# Nanobody mutations at a helix and strand surface of a DUF6894 protein

A histidine stands near the end of a helix in the target, a DUF6894 family protein from *Methylobacterium planeticum*. Its ring, part polar and part greasy, lies between the two portions of the binding site: the helix itself and a neighbouring stretch of strands and loops. The binder is a nanobody, whose recognition loops are called CDR1, CDR2 and CDR3. All structures and binding outcomes described here come from computational prediction, not from measurement.

Target sequence: MPRYYFDLYAGGRTIRDDCGTELPDLKQAGERAIGALADHAQASSPNAPFAGSVTVRDADGGKLMTADMLLRSERRQA

Starting nanobody: QVQLQESGGGLVQAGGSLRLSCAASGTTFRHLARGWYRQAPGKEREFVATISSDGGTNYADSVKGRFTISRDNAKNTVYLQMNSLKPEDTAVYYCAVGELPNSLTESNVAYWGQGTQVTVSS

A model of the two together, with the target as the first chain:
């Protein structure tokens, strides 16, 4: 199985994945990247905006995709 | 806010068993790596076990064959089953949520628990 690496960029932090994970294909790697972003977005604050991205790299360091997330919420009164 | 609550620590005789639990609140972490570290008095915090988002596990050599990490995403909880305990396992055990789905290092921990004491008497 190919090995994929997930680099996180969120909240002014850059977290590089030096270990990687073997996954069947890029579709599953993309699903992991999006899921990780969603978990971070929920964890940061229920009422605060979130902006972050995960880049999926191959074993040669090639960037295969980037998932970006911008989450904002706004309370409205009737 | 995110909170990690460890439970299951205590005093046990050498050769005994304990199961630690780490429940997360505020959100699910099913797509992130989870793990356990421990710190004995006067020593650096050390890696114990990790479980990736897809269930892959890794263990410190000192605990292989004795400790088992598992996760229950429906309960947002990670467990550490500790068997054949030794006095050198005495430490405060911390659960951790990683920044990444597949790996957990002390430098990429997003959230730490407050710790639970495990004491193994001879």
């Amino acid at each position: 199985m190919p090995r994929y690496y997930f680099d996180l960029y969120a909240g002014g932090r850059t977290i590089r994945d030096d270990c990687g994970t073997e996954l069947p294909d890029l579709k599953q790697a993309g699903e992991r990247a999006i899921g990780a972003l969603a978990d971070h977005a929920q964890a940061s604050s229920p009422n605060a905006p979130f902006a972050g991205s995960v880049t999926v790299r191959d074993a040669d360091g090639g960037k295969l995709m980037t998932a970006d997330m911008l989450l904002r919420s706004e309370r409205r009164q009737a | 806010q995110v909170q990690l609550q460890e439970s299951g620590g205590g005093l046990v005789q050498a050769g005994g068993s304990l199961r630690l639990s780490c429940a997360a609140s505020g959100t699910t972490f099913r797509h992130l790596a989870r793990g356990w570290y421990r710190q004995a008095p006067g020593k650096e915090r050390e890696f114990v076990a990790t479980i990736s988002s897809d269930g892959g596990t890794n263990y410190a050599d000192s605990v292989k064959g004795r400790f088992t990490i598992s996760r229950d995403n429906a309960k947002n909880t990670v467990y550490l089953q500790m068997n054949s305990l030794k006095p050198e396992d005495t430490a405060v055990y911390y659960c951790a949520v990683g920044e990444l789905p597949n790996s957990l290092t002390e430098s990429n921990v997003a959230y730490w628990g407050q710790g639970t004491q495990v004491t193994v008497s001879s």

Numbering runs sequentially along each chain, without an antibody scheme. In the starting model, CDR1 lies along the target helix from Gly35 to Ala43, while CDR3 reaches from the target's His40 across its strands and loops. Each candidate adds mutations to the running best, initially the starting nanobody, and is compared with it.

## Phenylalanine 29 to isoleucine, leucine 32 to isoleucine, glutamate 99 to proline, proline 101 to arginine

This candidate ranks far lower, and no reliable complex emerges. In the starting nanobody, Leu32 rests against target Ala36, Asp39 and His40. Glu99 lies across target Leu8, Ile15 and His40, forms a salt bridge with Arg13 and makes a backbone hydrogen bond to His40. Proline has neither a charge nor a backbone NH, so it plausibly disrupts this arrangement, though any of the mutations could contribute.

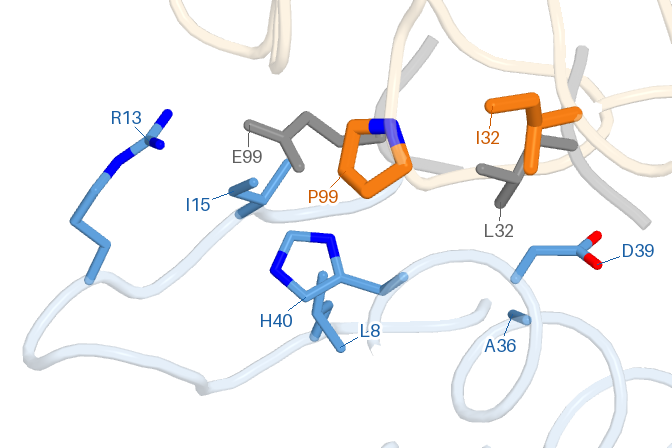
Glutamate 99 to proline and leucine 32 to isoleucine near target Arg13 and His40, with old side chains gray, new ones orange and target residues blue. These views use one predicted model apiece and draw its polar contacts as dashes; a bond that most other predictions lack is treated as absent in the text.

## Histidine 31 to asparagine, tyrosine 111 to valine

The pair is expected to hurt binding. Asn31 reproduces the histidine's hydrogen bonds to target Asp39 and the Gly35 backbone, whereas the shorter Val111 gives up the tyrosine's contact with target Ala43. That lost contact may explain the decline, but the mutations are not separated.

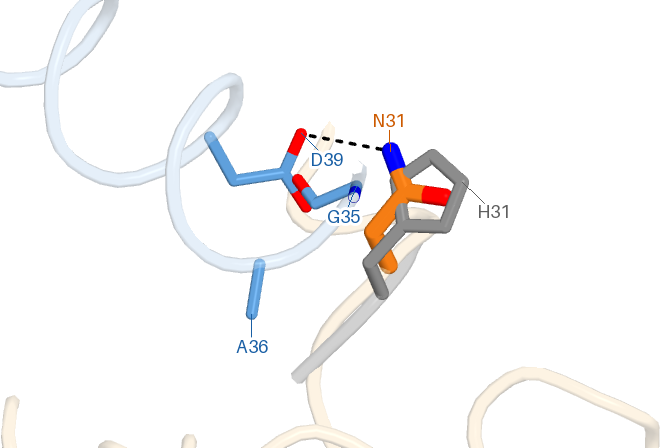
Histidine 31 to asparagine beside target Gly35, Ala36 and Asp39.

## Leucine 32 to serine, serine 53 to threonine, glutamate 99 to tyrosine, proline 101 to tyrosine

Predicted binding is much weaker, and the nanobody's placement is uncertain. Serine offers little of the greasy surface that Leu32 presents to the target helix. The tyrosines remove the charge that pairs with target Arg13 and put a large ring where compact Pro101 meets target Phe6.

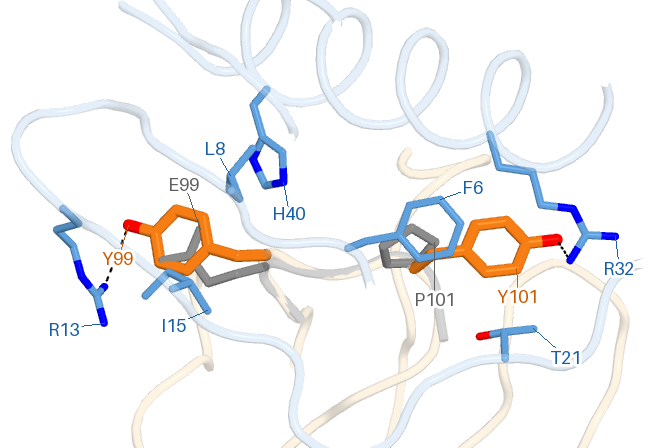
Glutamate 99 and proline 101, each to tyrosine, near target Phe6, Arg13 and His40.

## Threonine 28 to isoleucine, phenylalanine 29 to alanine, histidine 31 to arginine, leucine 32 to valine

These CDR1 mutations rank far lower and yield no dependable structure. Thr28 and Phe29 only graze the target, but His31 and Leu32 sit directly against its helix. A long arginine and a short valine may fit poorly there, and losing the phenylalanine ring could unsettle the loop.

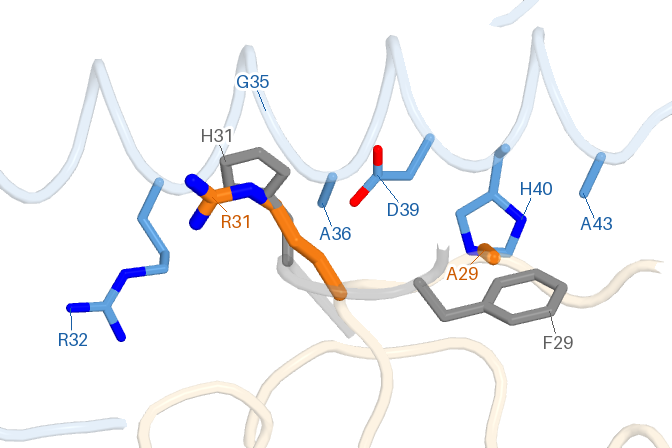
Histidine 31 to arginine and phenylalanine 29 to alanine along target Gly35, Asp39 and Ala43.

## Leucine 32 to phenylalanine, aspartate 54 to tyrosine, leucine 100 to aspartate, serine 103 to aspartate

The candidate is predicted to bind far more weakly, without a convincing docked arrangement. Leu100 normally contacts target Ile15 and Asp17, and Ser103 touches target Cys19. The new aspartates would bring negative charge near the already acidic Asp17, while Phe32 may crowd the helix.

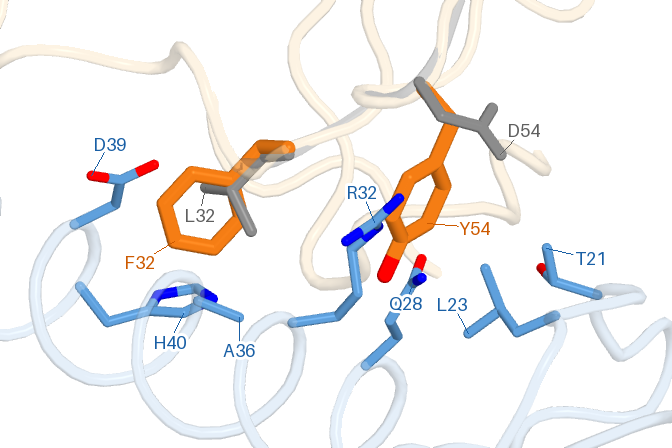
Aspartate 54 to tyrosine and leucine 32 to phenylalanine, laid onto the earlier design's pose, near target Arg32, Ala36 and His40.

## Threonine 28 to isoleucine, serine 53 to threonine, glycine 98 to alanine, glutamate 99 to leucine

This combination is predicted to bind more tightly and becomes the running best, with all four mutations carried forward. Leu99 keeps the contacts with target Leu8, Ile15 and His40 but cannot pair with Arg13, and binder Thr27 loses its hold on target Gln42. Ile28 and Thr53 remain peripheral, and Ala98 has no lasting target contact. These contacts do not explain the gain; one possibility is that replacing flexible glycine steadies CDR3.

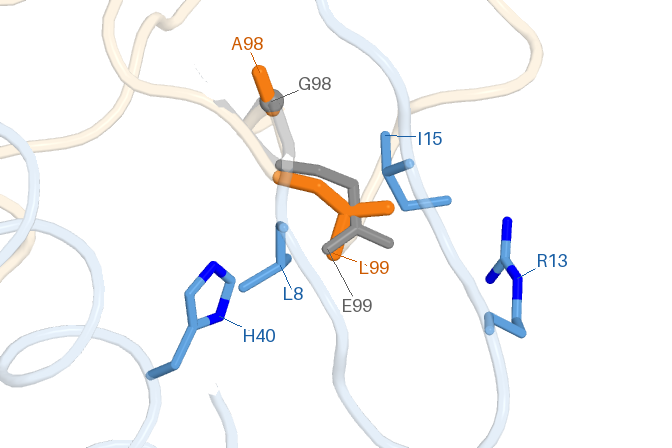
Glutamate 99 to leucine and glycine 98 to alanine near target Leu8, Arg13, Ile15 and His40.

## Leucine 99 to isoleucine, serine 107 to aspartate

The ranking falls sharply. Ile99 meets the same target residues as leucine, position 107 stays clear of the target, and binder Thr53 and Pro101 even gain contacts with target Arg32. The cause is not visible at the interface, although branching next to the backbone or the added charge might disturb CDR3.

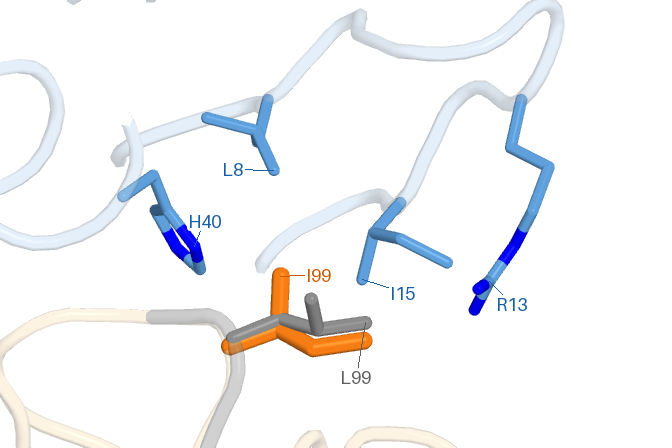
Leucine 99 to isoleucine beside target Leu8, Ile15 and His40.

## Leucine 32 to lysine, serine 107 to aspartate

Much weaker binding is predicted, with no trustworthy pose. Lysine might seem a natural partner for target Asp39, but it would place a charge where leucine covers Ala36 and His40. Asp107 also appears in the preceding candidate, so it may share the blame.

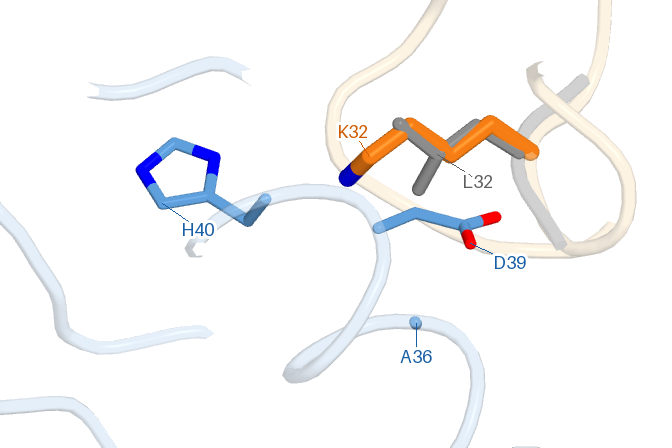
Leucine 32 to lysine beside target Ala36, Asp39 and His40.

## Asparagine 102 to serine, serine 103 to valine, asparagine 108 to histidine, tyrosine 111 to aspartate

Together these are expected to hurt considerably. Ser102 keeps target Thr21 while adding contact with Gly20 and a hydrogen bond to Asp17. Val103 still meets target Cys19, and His108 settles against Ile15. The only evident loss is the faint contact of binder Tyr111 with target Ala43, which hardly accounts for so large a decline.

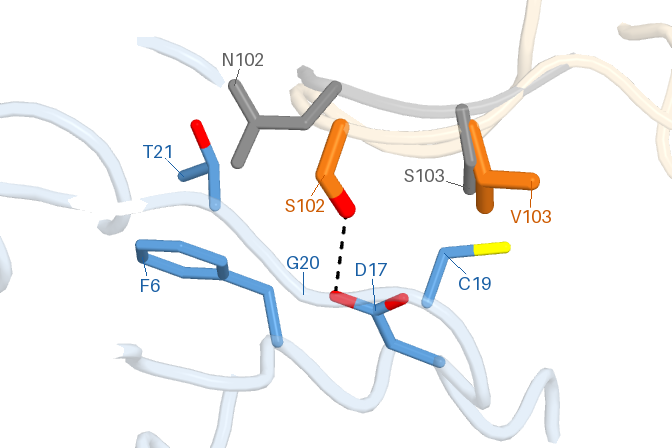
Asparagine 102 to serine and serine 103 to valine near target Asp17, Cys19 and Thr21.

## Arginine 30 to asparagine, leucine 32 to isoleucine

This candidate ranks far below the running best. Asn30 retains the backbone hydrogen bond to target Asp39, and Ile32 touches the same helix residues as leucine. However, the side chain of binder Leu99 no longer rests on target His40, despite gains for CDR1 at Gln42 and Ala43. Isoleucine's shape may alter the fit around His40, or the loss of arginine's charge near Asp39 may matter.

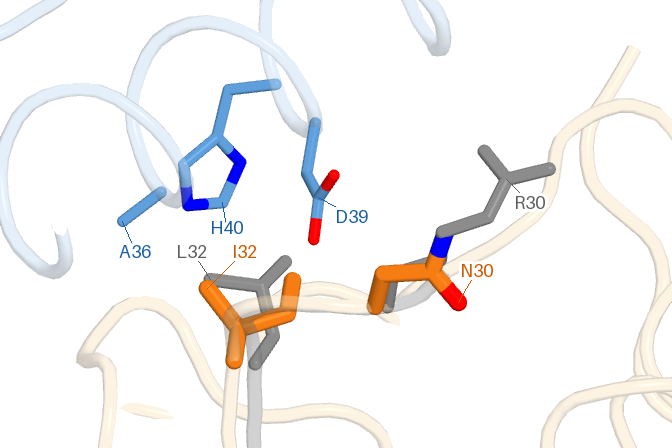
Leucine 32 to isoleucine and arginine 30 to asparagine near target Ala36, Asp39 and His40.

## Leucine 100, proline 101 and serine 103 to methionine, tyrosine 111 to phenylalanine

Modelled binding weakens greatly, and the pose shifts. Met100 leaves target Ile15 and Asp17 for Phe6, Ala36 and Val54, while Met101 trades target Ala36 for Thr21 and Arg32. Met103 loses target Cys19, and binder Leu99 slips off His40. Phe111 does engage target Ala43, but the longer methionines appear to pull CDR3 out of register.

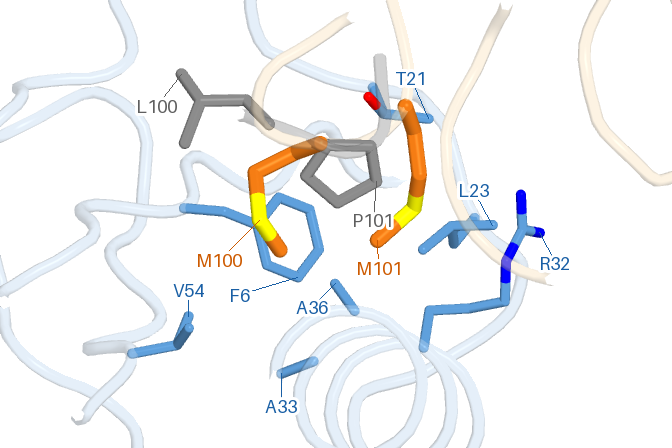
Leucine 100 and proline 101, each to methionine, near target Phe6, Arg32, Ala36 and Val54.

## Isoleucine 28 to threonine, threonine 105 to serine

The result ranks lower. Position 28 skims target Asp39 and Gln42 either way, and position 105 makes no persistent contact. Binder Thr27 recovers its hydrogen bond to target Gln42 and Thr53 gains one to target Arg32, so the contacts leave the decline unexplained. The result is consistent with a benefit from Ile28, without isolating it.

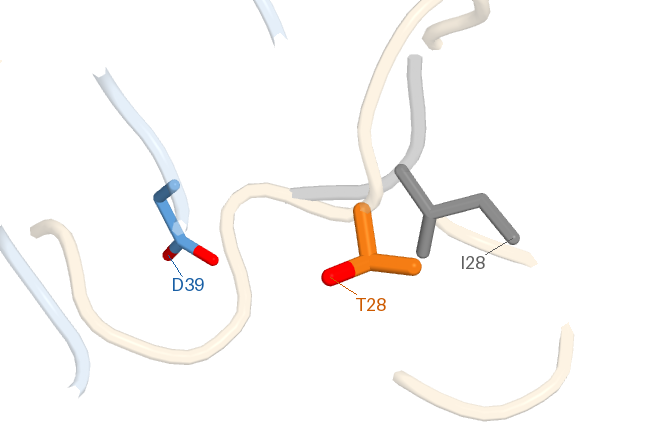
Isoleucine 28 to threonine beside target Asp39.

## Leucine 32 to histidine, threonine 53 to glycine, leucine 100 to methionine, proline 101 to serine

The prediction is for far weaker binding, and no credible complex forms. A polar ring replaces the leucine against the target helix, and serine removes the rigid proline that touches target Phe6 and Ala36. Both loops may therefore lose their fit at once.

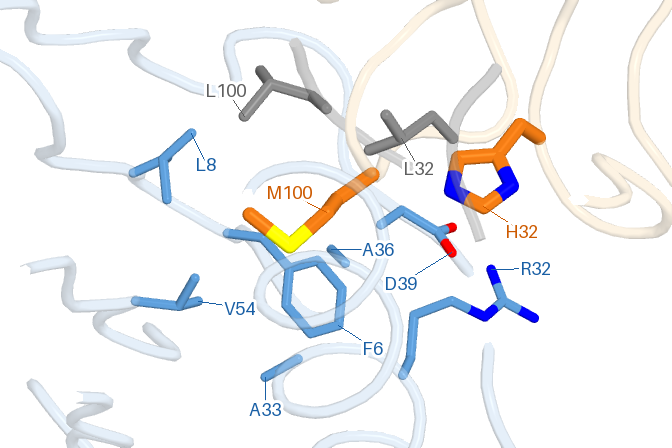
Leucine 100 to methionine and leucine 32 to histidine near target Phe6, Ala36 and Asp39.

## Leucine 32 to threonine, leucine 100 to glutamate

Both together are expected to hurt severely, leaving the binding mode unresolved. Threonine is smaller and more polar than the leucine covering target Ala36 and His40. Glutamate would bring a charge to target Ile15 and could repel the neighbouring Asp17.

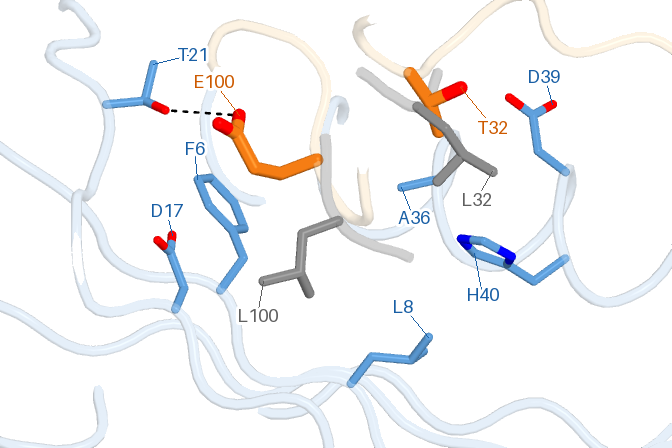
Leucine 100 to glutamate and leucine 32 to threonine near target Asp17, Ala36 and His40.

## Phenylalanine 29 to leucine, aspartate 54 to asparagine

The candidate ranks much lower. In the running best, Asp54 forms a salt bridge with target Arg32; neutral Asn54 substitutes hydrogen bonds to that arginine and to Thr21. Losing the charge pair is a plausible cost. Position 29 only brushes target Asp39 before and after, but its ring may support CDR1 from within.

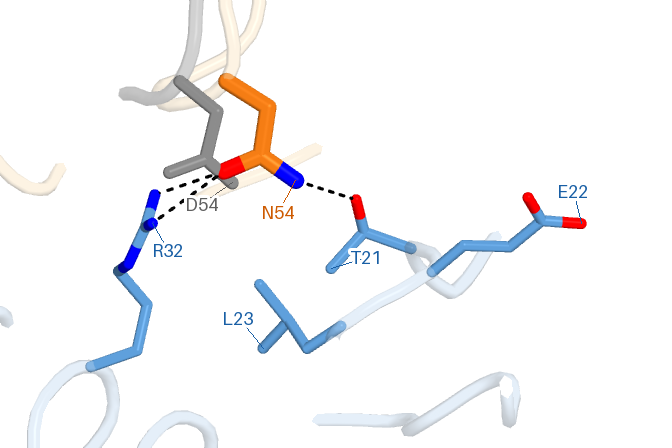
Aspartate 54 to asparagine beside target Thr21 and Arg32.

## Phenylalanine 29 to methionine, proline 101 to phenylalanine

This pair is predicted to bind much more weakly. Phe101 keeps target Phe6 but exchanges Ala36 for Thr21 and Arg32, as methionine does at this position. The larger side chain may not fit the proline's niche. Met29 remains marginal to the interface, though it too removes the CDR1 ring.

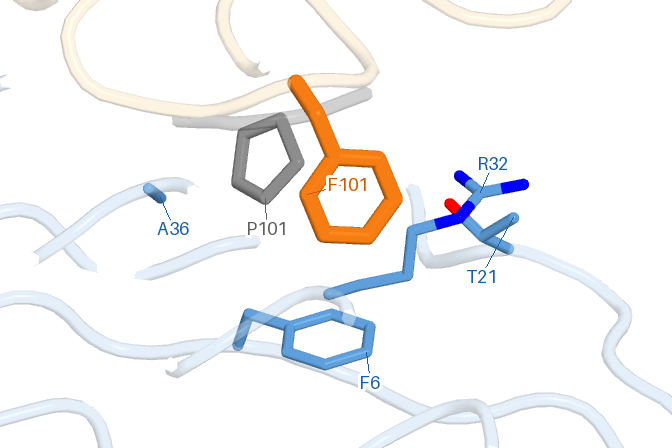
Proline 101 to phenylalanine among target Phe6, Thr21, Arg32 and Ala36.

## Threonine 53 to serine, leucine 99 to glutamate

Tighter binding is predicted, and this candidate becomes the running best, keeping both reversions. Glu99 restores the salt bridge to target Arg13 while preserving the contacts with Leu8, Ile15 and His40. Ser53 gives up only a glancing touch on target Arg32. Glutamate is the likelier contributor, since its carbon stem covers the greasy patch while its tip meets the arginine. The earlier gain thus probably comes from Ile28, Ala98 or both.

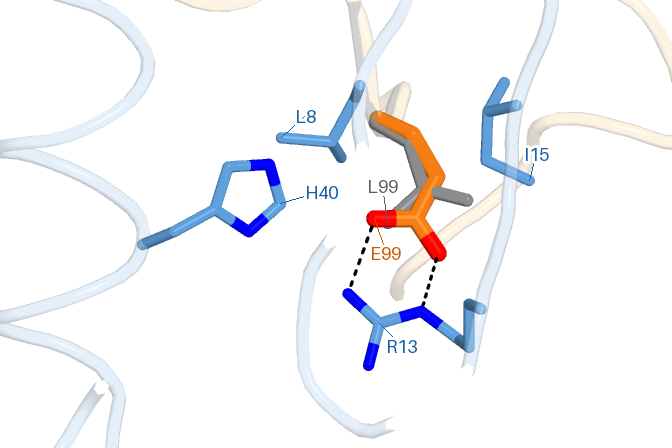
Leucine 99 to glutamate among target Leu8, Arg13, Ile15 and His40.

## Isoleucine 28 to threonine, glutamate 99 to alanine

This candidate ranks lower and is not retained. Ala99 keeps the backbone hydrogen bond to target His40 but loses the salt bridge and the side-chain contacts with Leu8, Ile15 and His40. Those losses offer a ready explanation, although the return of Thr28 may also contribute.

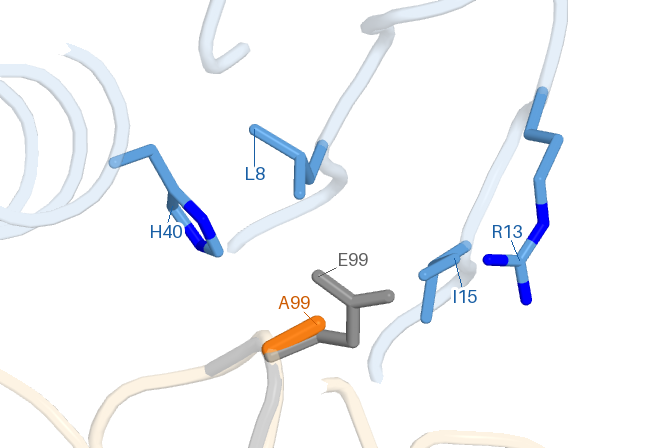
Glutamate 99 to alanine near target Leu8, Arg13, Ile15 and His40.

## The resulting design and what the target favours

The overall best differs from the start by threonine 28 to isoleucine and glycine 98 to alanine. It ranks higher than the starting nanobody, and its interface is predicted with confidence. Neither mutation adds a firm target contact, which suggests an indirect effect on loop shape.

Final nanobody: QVQLQESGGGLVQAGGSLRLSCAASGTIFRHLARGWYRQAPGKEREFVATISSDGGTNYADSVKGRFTISRDNAKNTVYLQMNSLKPEDTAVYYCAVAELPNSLTESNVAYWGQGTQVTVSS

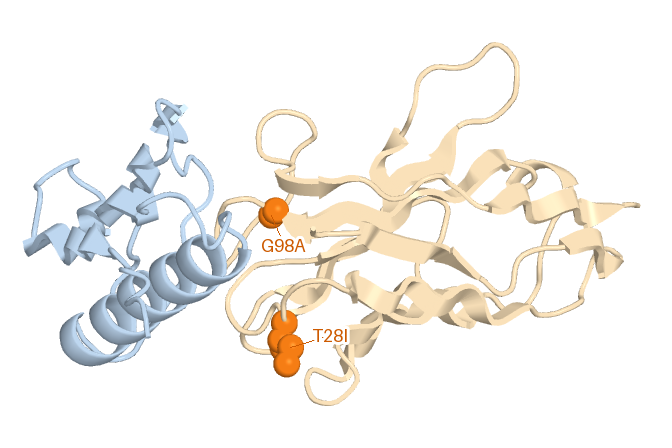
The final complex, with the target pale blue, the binder pale orange and side chains that differ from the start as orange spheres.

Along the target helix, the predictions favour binder His31 for hydrogen bonding to Gly35 and Asp39, beside the backbone bond from Arg30, and binder Leu32 for covering Ala36 and His40. Every candidate replacing Leu32 or the nearby Phe29 ranks far lower, although each carries other mutations too.

Across the strands and loops, they favour glutamate at binder position 99, long enough to cover target Leu8 and Ile15 and charged to pair with Arg13. Hydrophobic Leu100 suits target Ile15, compact Pro101 suits target Phe6 and Ala36, and acidic Asp54 complements target Arg32. The predictions discourage bulk at binder position 101, acids at position 100 near target Asp17, aspartate at 107, and polar or reshaped replacements for Leu32. Extra hydrogen bonds at the rim, such as that to target Gln42, do not by themselves signal tighter predicted binding.